# Side-chain replacements in a minibinder against a LIM zinc-binding protein

The target is a LIM zinc-binding domain-containing protein from Eubacteriales.

Target sequence: MAGEKEKSYMCAFCGRWHRESDLTDYCGYRVCWGCLQVETFECEECGKRVPRSEVATFDCDGVEICQTCFDKHYTRCDACGLLLRQDKAHWHTKDGYEHPYCDDCIRELASENDKN

Starting binder: NALAAIFAILRAFFRRKYKALFKENRKKNKGNLEQNRADGRAIYEEYRASVRVVFHTVFFLYQELRRQ

The two are predicted to dock like this:
């Protein structure tokens, strides 16, 4: 049928034209489904969709948690960088400050102390 | 839908592939969290680049098949 087609709009992220059904409103912009998946993530803790530039856990085994949820619930082992929940980390005072450690690293710290 | 399921499978595959790299990074940079974070960022950006290529390709093919 000439003259009546599904409207197409430009994706704000990739600049290519897509049918309206392949586009989503993201923060006031039309973004294609592919770019949405590539350039944003759903936080594994709260489910909010945020830009991938804002992932707090980029170095943690591919886990994708936003900065807000990380600050609230998580930390990293001060020795090895392993992602830890705050309530499961082993908190050890060193030089007047609390430091979180994973199970393996706290055992190493305890072992070093026992040698002395 | 089928597209979402395919992407979930692909995401899981890439997460498994890159999990080993993150583990090796933690061993390599133990005791140097600054370097751990820097090298981890590089691994993450490689992951993003791979995902970008594959996901855009799959999305394009999906769009082409739907036109038929």
């Amino acid at each position: 049928m000439a003259g009546e087609k599904e409207k197409s709009y430009m994706c704000a992220f990739c600049g290519r034209w897509h049918r309206e059904s392949d586009l989503t409103d993201y923060c006031g912009y039309r973004v294609c489904w592919g770019c949405l998946q590539v350039e944003t993530f759903e936080c594994e803790e709260c489910g909010k969709r945020v830009p991938r530039s804002e992932v707090a856990t980029f170095d943690c085994d591919g886990v994708e948690i936003c900065q807000t949820c990380f600050d609230k619930h998580y930390t990293r082992c001060d020795a090895c960088g392993l992602l830890l929940r705050q309530d499961k980390a082993h908190w050890h005072t060193k030089d007047g400050y609390e430091h979180p450690y994973c199970d393996d690293c706290i055992r190493e710290l305890a072992s070093e102390n026992d040698k002395n | 839908n089928a597209l979402a399921a395919i992407f979930a499978i692909l995401r899981a595959f890439f997460r498994r592939k890159y999990k080993a790299l993150f583990k090796e990074n933690r061993k390599k940079n133990k005791g140097n969290l600054e370097q751990n974070r820097a090298d981890g960022r590089a691994i993450y950006e490689e992951y993003r680049a791979s995902v970008r290529v594959v996901f855009h390709t799959v999305f394009f093919l999906y769009q082409e098949l739907r036109r038929q």

All structures and effects on binding described here are computed predictions, not measurements.

## R to E at position 26

R26, in the binder's first helix, forms a salt bridge with target D61 and rests against target C80 and L82. With glutamate here, the design is predicted to bind far more loosely than the starting binder. No reliable binding pose emerges, plausibly because a negative charge now faces the aspartate.

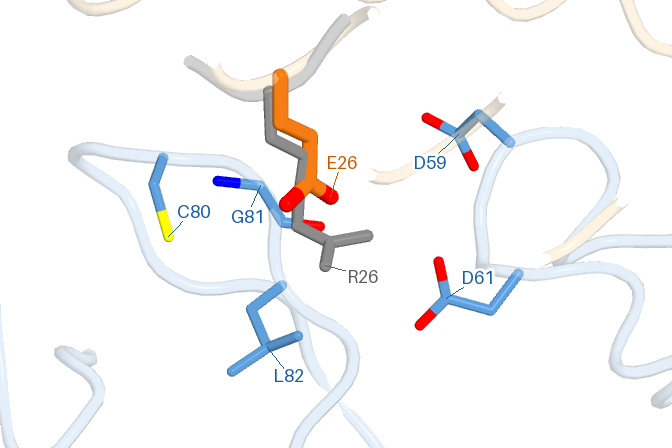
R to E at position 26, overlaid on the earlier pose near target D61, C80 and L82, with the old side chain gray, the new one orange and target residues blue. Each close-up shows one of several predicted models, with close polar atoms joined by dashes; the text counts only contacts that most of the models share.

## R to N at position 15, R to Y at position 26, K to R at position 30

Besides R26, this design replaces binder R15, which pairs with target E44 and hydrogen-bonds to the G62 backbone, and the loop residue K30, which meets target C80 and E108. Its predicted binding is much weaker, and its placement is uncertain. Removing two salt-bridging arginines may be responsible, but the three replacements cannot be separated.

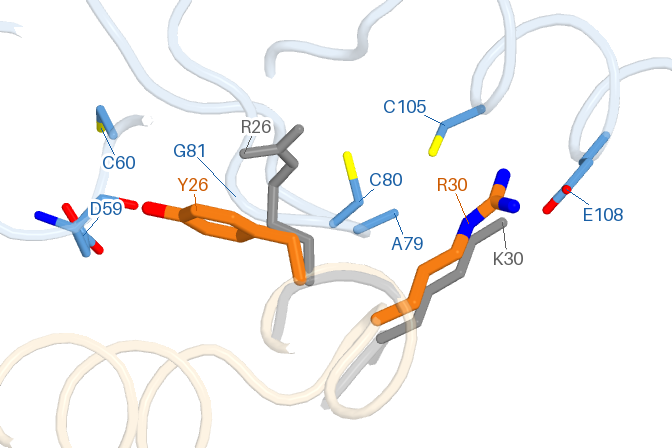
R to Y at position 26 and K to R at position 30, overlaid on the earlier pose near target D59, C80 and E108.

## G to N at position 40

G40, in the binder's second helix, only grazes target F58 and D59. If it becomes asparagine, binding is likely to be far poorer. The model finds no dependable pose. Glycine may allow a close approach that leaves no room for a larger residue.

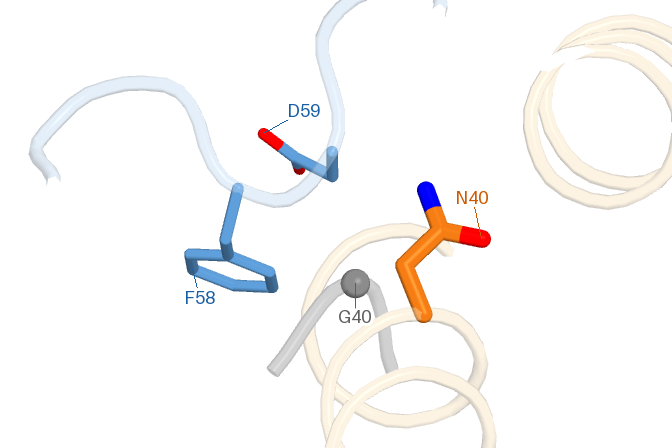
G to N at position 40, with target F58 and D59.

## R to K at position 26

Lysine keeps the positive charge that binder R26 presents to target D61. The replacement is predicted to hurt greatly, leaving no trustworthy pose. Charge alone seems insufficient: arginine's flat guanidinium group may be needed both to reach D61 and to lie against target C80 and L82.

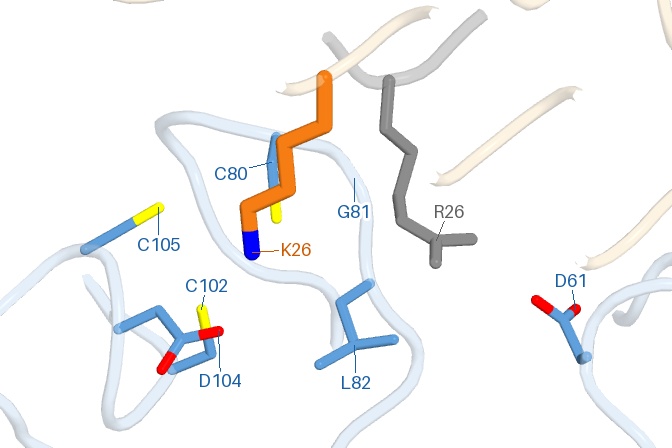
R to K at position 26, with target D61, C80 and L82.

## F to N at position 22

F22, in the binder's first helix, lies against target F58, D59 and D61. The asparagine design is modelled as a looser binder than the starting one. N22 hydrogen-bonds to the backbone of target C60, but this probably cannot repay the lost ring packing. Binder R11 and F55 also lose contact with target Q37.

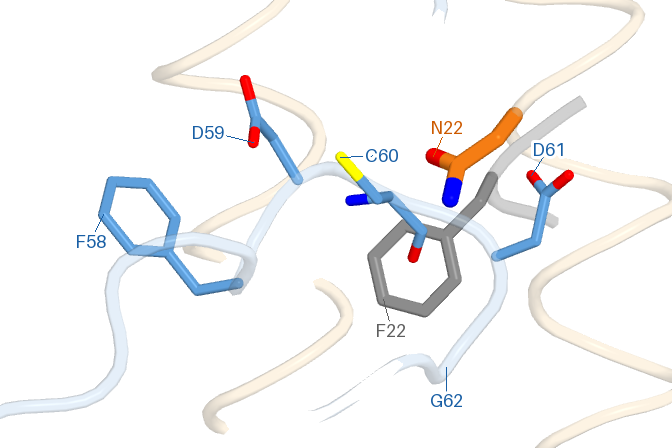
F to N at position 22, with target F58, D59, C60 and D61.

## R to V at position 41

R41, in the binder's second helix, leans on target F58. Computed binding with valine is weaker. V41 finds no lasting partner, presumably because it is too short to reach the ring. Nearby contacts rearrange, and binder R26 loses its salt bridge to target D61.

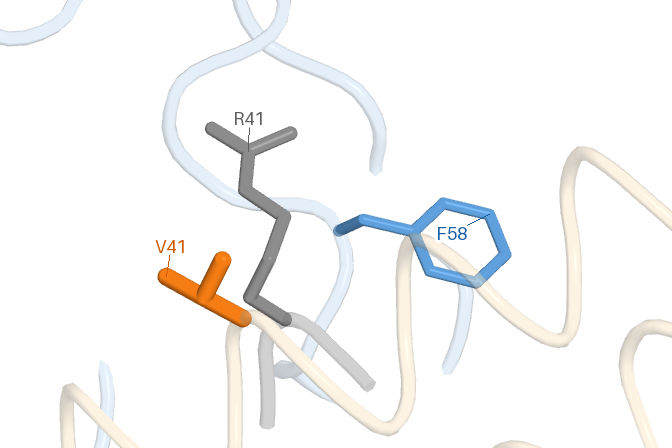
R to V at position 41, with target F58.

## R to D at position 48

Binder R48, further along that helix, pairs with target E39 and lies alongside target R52. If aspartate takes its place, binding is expected to be much poorer. The pose becomes uncertain, probably because a short acidic side chain breaks the ion pair and repels E39.

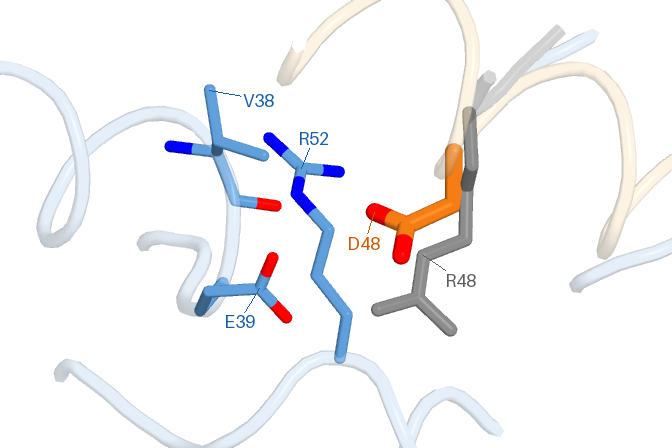
R to D at position 48, overlaid on the earlier pose near target V38, E39 and R52.

## F to I at position 59

F59, late in the binder's second helix, covers target D22, C32, W33 and G34. The change to isoleucine appears to hurt predicted binding. I59 reaches only G34, suggesting that a compact, branched side chain cannot cover this patch as an aromatic ring does.

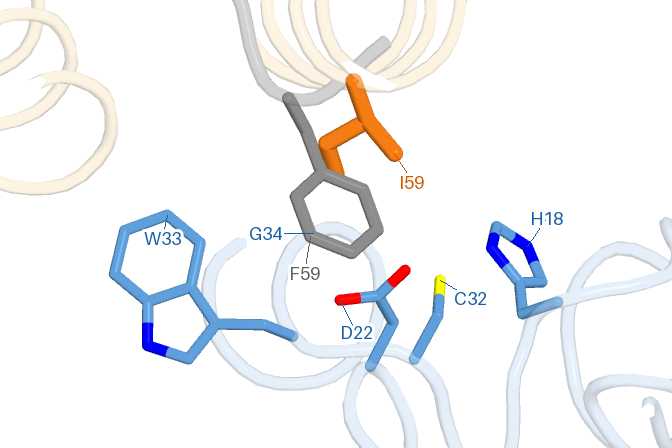
F to I at position 59, with target D22, C32, W33 and G34.

## K to E at position 30

K30, between the binder's helices, rests on target C80 and forms a salt bridge with target E108. The glutamate design is predicted to bind far more loosely, with no credible pose. Two carboxylates facing each other are the likely cause. The starting binder remains the best design so far.

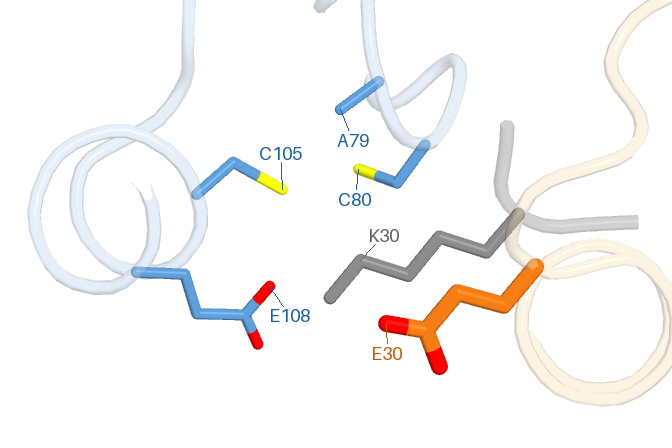
K to E at position 30, overlaid on the earlier pose near target C80 and E108.

## A to P at position 4, F to Y at position 7, V to L at position 51

Binder A4 and F7, early in the first helix, both meet target W33, and F7 also meets Q37. Binder V51, in the second helix, brushes target V38. Modelled binding of this design is stronger, and all three replacements are carried forward. P4 has no consistent contact here, Y7 lies against target Q37, and L51 only skims target V38 and R52. These contacts do not explain the gain, and no single replacement can be credited.

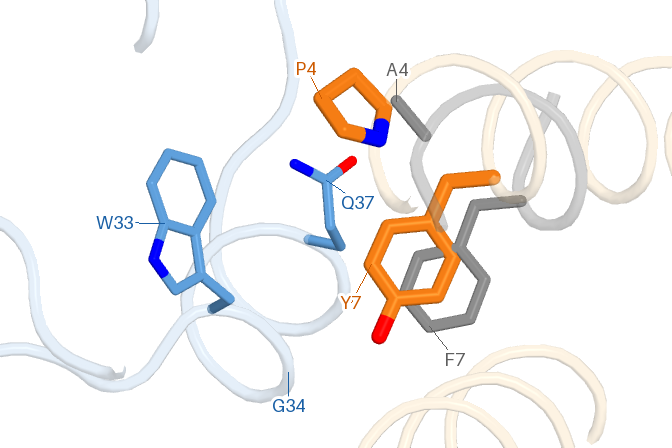
F to Y at position 7 and A to P at position 4, with target W33, G34 and Q37.

## F to Y at position 59

In the best design so far, binder F59 touches target H18, D22, C32, W33 and G34. If it becomes tyrosine, binding is likely to be better, so the replacement is kept. Y59 still covers C32, W33 and G34, while binder E45 gains a salt bridge to target R52 and binder R48 loses its own to target E39. Unlike isoleucine, tyrosine preserves the ring, and its hydroxyl may suit the polar edge of the patch.

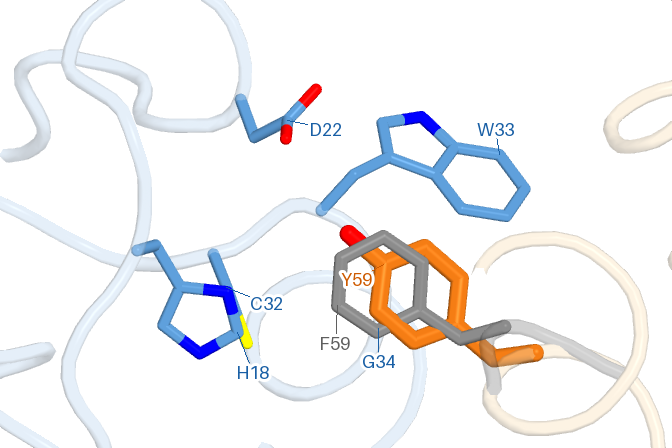
F to Y at position 59, with target H18, D22, C32, W33 and G34.

## R to Y at position 11, R to I at position 37, Q to A at position 63

Binder R11 pairs with target E44 and E64. Binder R37 pairs with target D59 and rests on F58, close to the positively charged R76. Binder Q63 hardly reaches target D22. Together, the replacements are predicted to hurt severely. Y11 hydrogen-bonds to target E64, I37 meets target F58 and R76, and A63 has no regular partner. The lost salt bridges are a plausible cause, though none is tested alone.

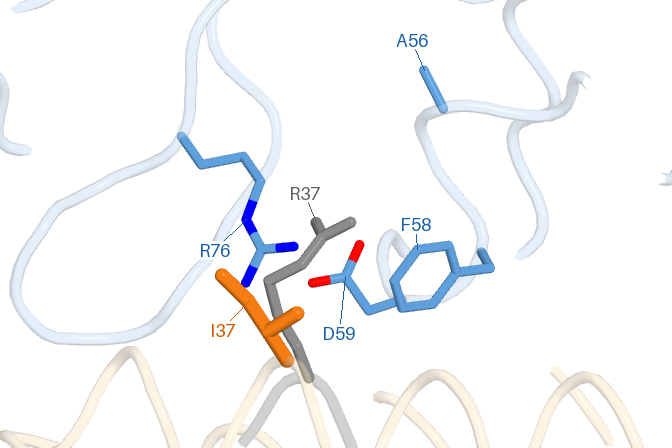
R to I at position 37, with target A56, F58, D59 and R76.

## H to L at position 56

H56, in the binder's second helix, touches target V38. The leucine design is computed to bind more tightly and becomes the best design so far. L56 contacts both G34 and V38 of the target, and binder F60 now reaches target C14. A nonpolar side chain probably suits this hydrophobic spot better than histidine.

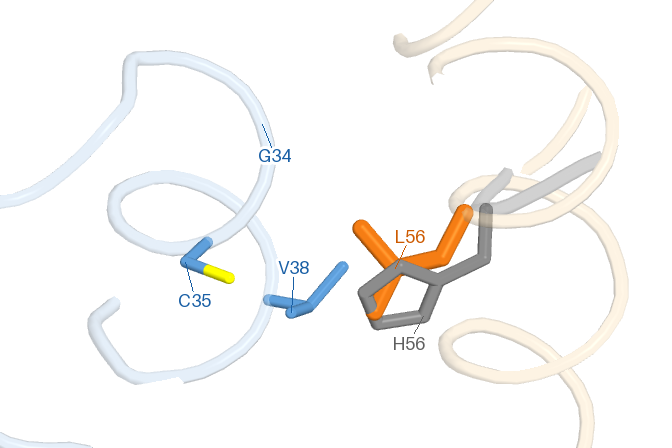
H to L at position 56, with target G34, C35 and V38.

## R to K at position 15

Binder R15 pairs with target E44, and both packs against target G62 and hydrogen-bonds to its backbone. Predicted binding with lysine is weaker. K15 keeps all these interactions, so the local contacts leave the decline unexplained. Elsewhere, binder R37 loses a hydrogen bond to the backbone of target A56.

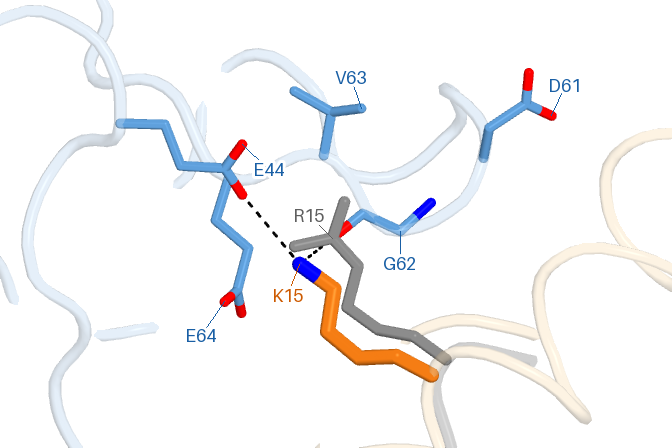
R to K at position 15, with target E44, G62 and E64.

## L to Y at position 33

L33, near the start of the binder's second helix, rests against target D78. If tyrosine replaces it, binding is expected to be comparable, and leucine stays. Y33 gives up that contact and only brushes target R76, which suggests that this position contributes little.

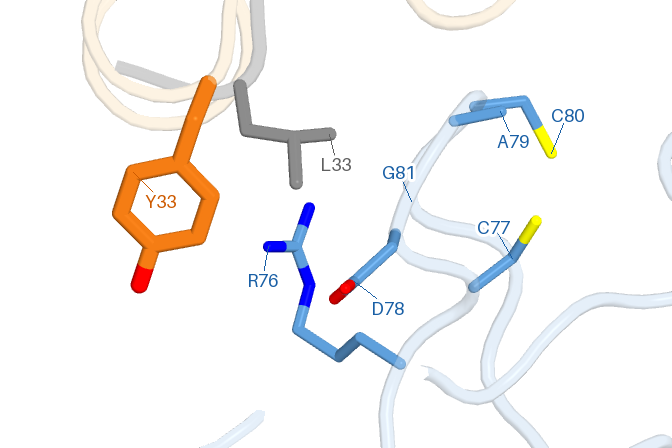
L to Y at position 33, with target R76 and D78.

## Y to F at position 44

Y44, midway along the binder's second helix, sits against target R52, V55, F58 and E64 and hydrogen-bonds to E64. Phenylalanine seems to hurt binding in the model. F44 retains the packing except against R52, but cannot form the hydrogen bond, so the hydroxyl probably matters.

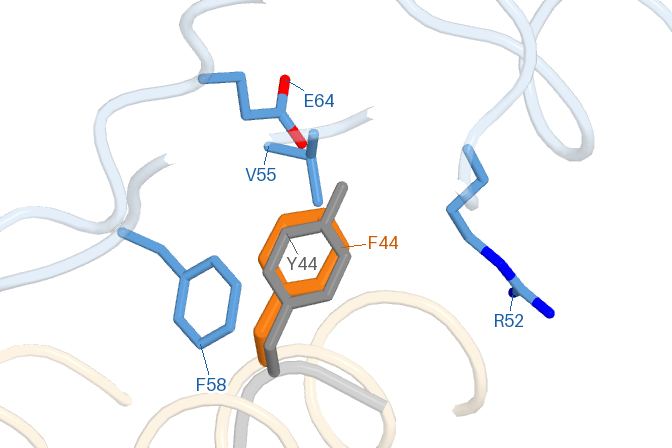
Y to F at position 44, with target R52, V55, F58 and E64.

## Q to P at position 63

Q63, near the binder's C terminus, makes only glancing contact with target H18 and D22. The proline design is predicted to bind about as tightly as the best design so far and is not adopted. P63 has no persistent partner. Proline disrupts helices, but may be tolerated this close to the chain's end.

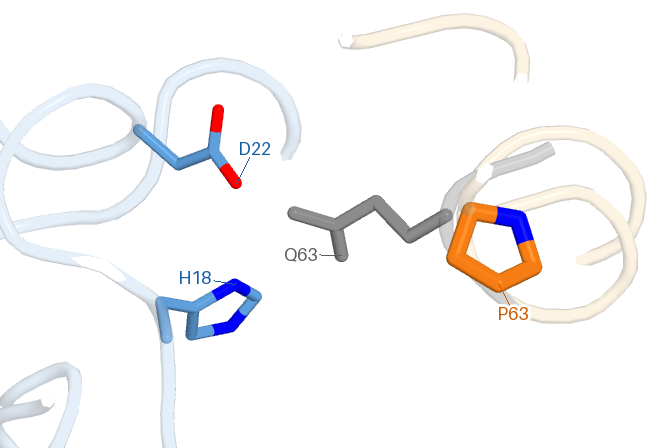
Q to P at position 63, with target H18 and D22.

## The resulting binder

The best design overall carries A to P at position 4, F to Y at position 7, V to L at position 51, H to L at position 56 and F to Y at position 59. It is predicted to bind far better than the starting binder, with a confidently modelled interface. In this complex, binder P4 does touch target W33, and binder Y59 hydrogen-bonds to the backbone of target W33 and G34.

Final binder: NALPAIYAILRAFFRRKYKALFKENRKKNKGNLEQNRADGRAIYEEYRASLRVVFLTVYFLYQELRRQ

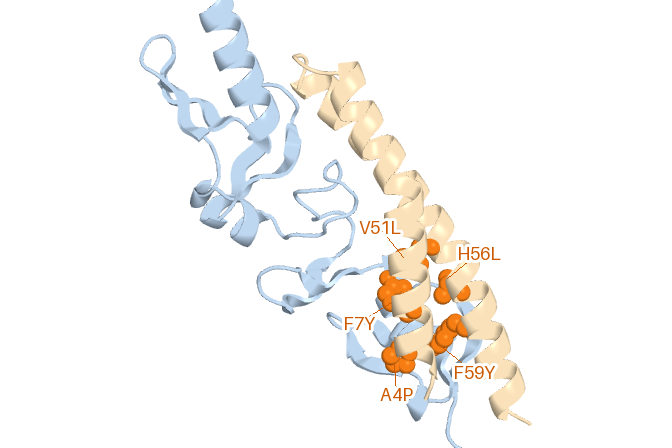
The whole final complex, with the target pale blue, the binder pale orange and side chains that differ from the start as orange spheres.

## What the predictions favor

The predictions favor positive side chains facing the target's acidic residues: binder R26 at D61, K30 at E108, R15 at E44, and R48 near E39 and E64. Binder R11 and R37 probably belong with them, on less direct evidence. Around target F58, the preferred binder residues are an aromatic F22, a long R41, a hydroxyl-bearing Y44 and a minimal G40. Over target C32, W33, G34 and V38, they are tyrosine at binder position 59 and leucine at 56.

Binder positions 33 and 63 appear more tolerant. The changes to avoid are acids at 26, 30 or 48, lysine in place of arginine at 15 or 26, added bulk at 40, and loss of the ring at 22 or 59.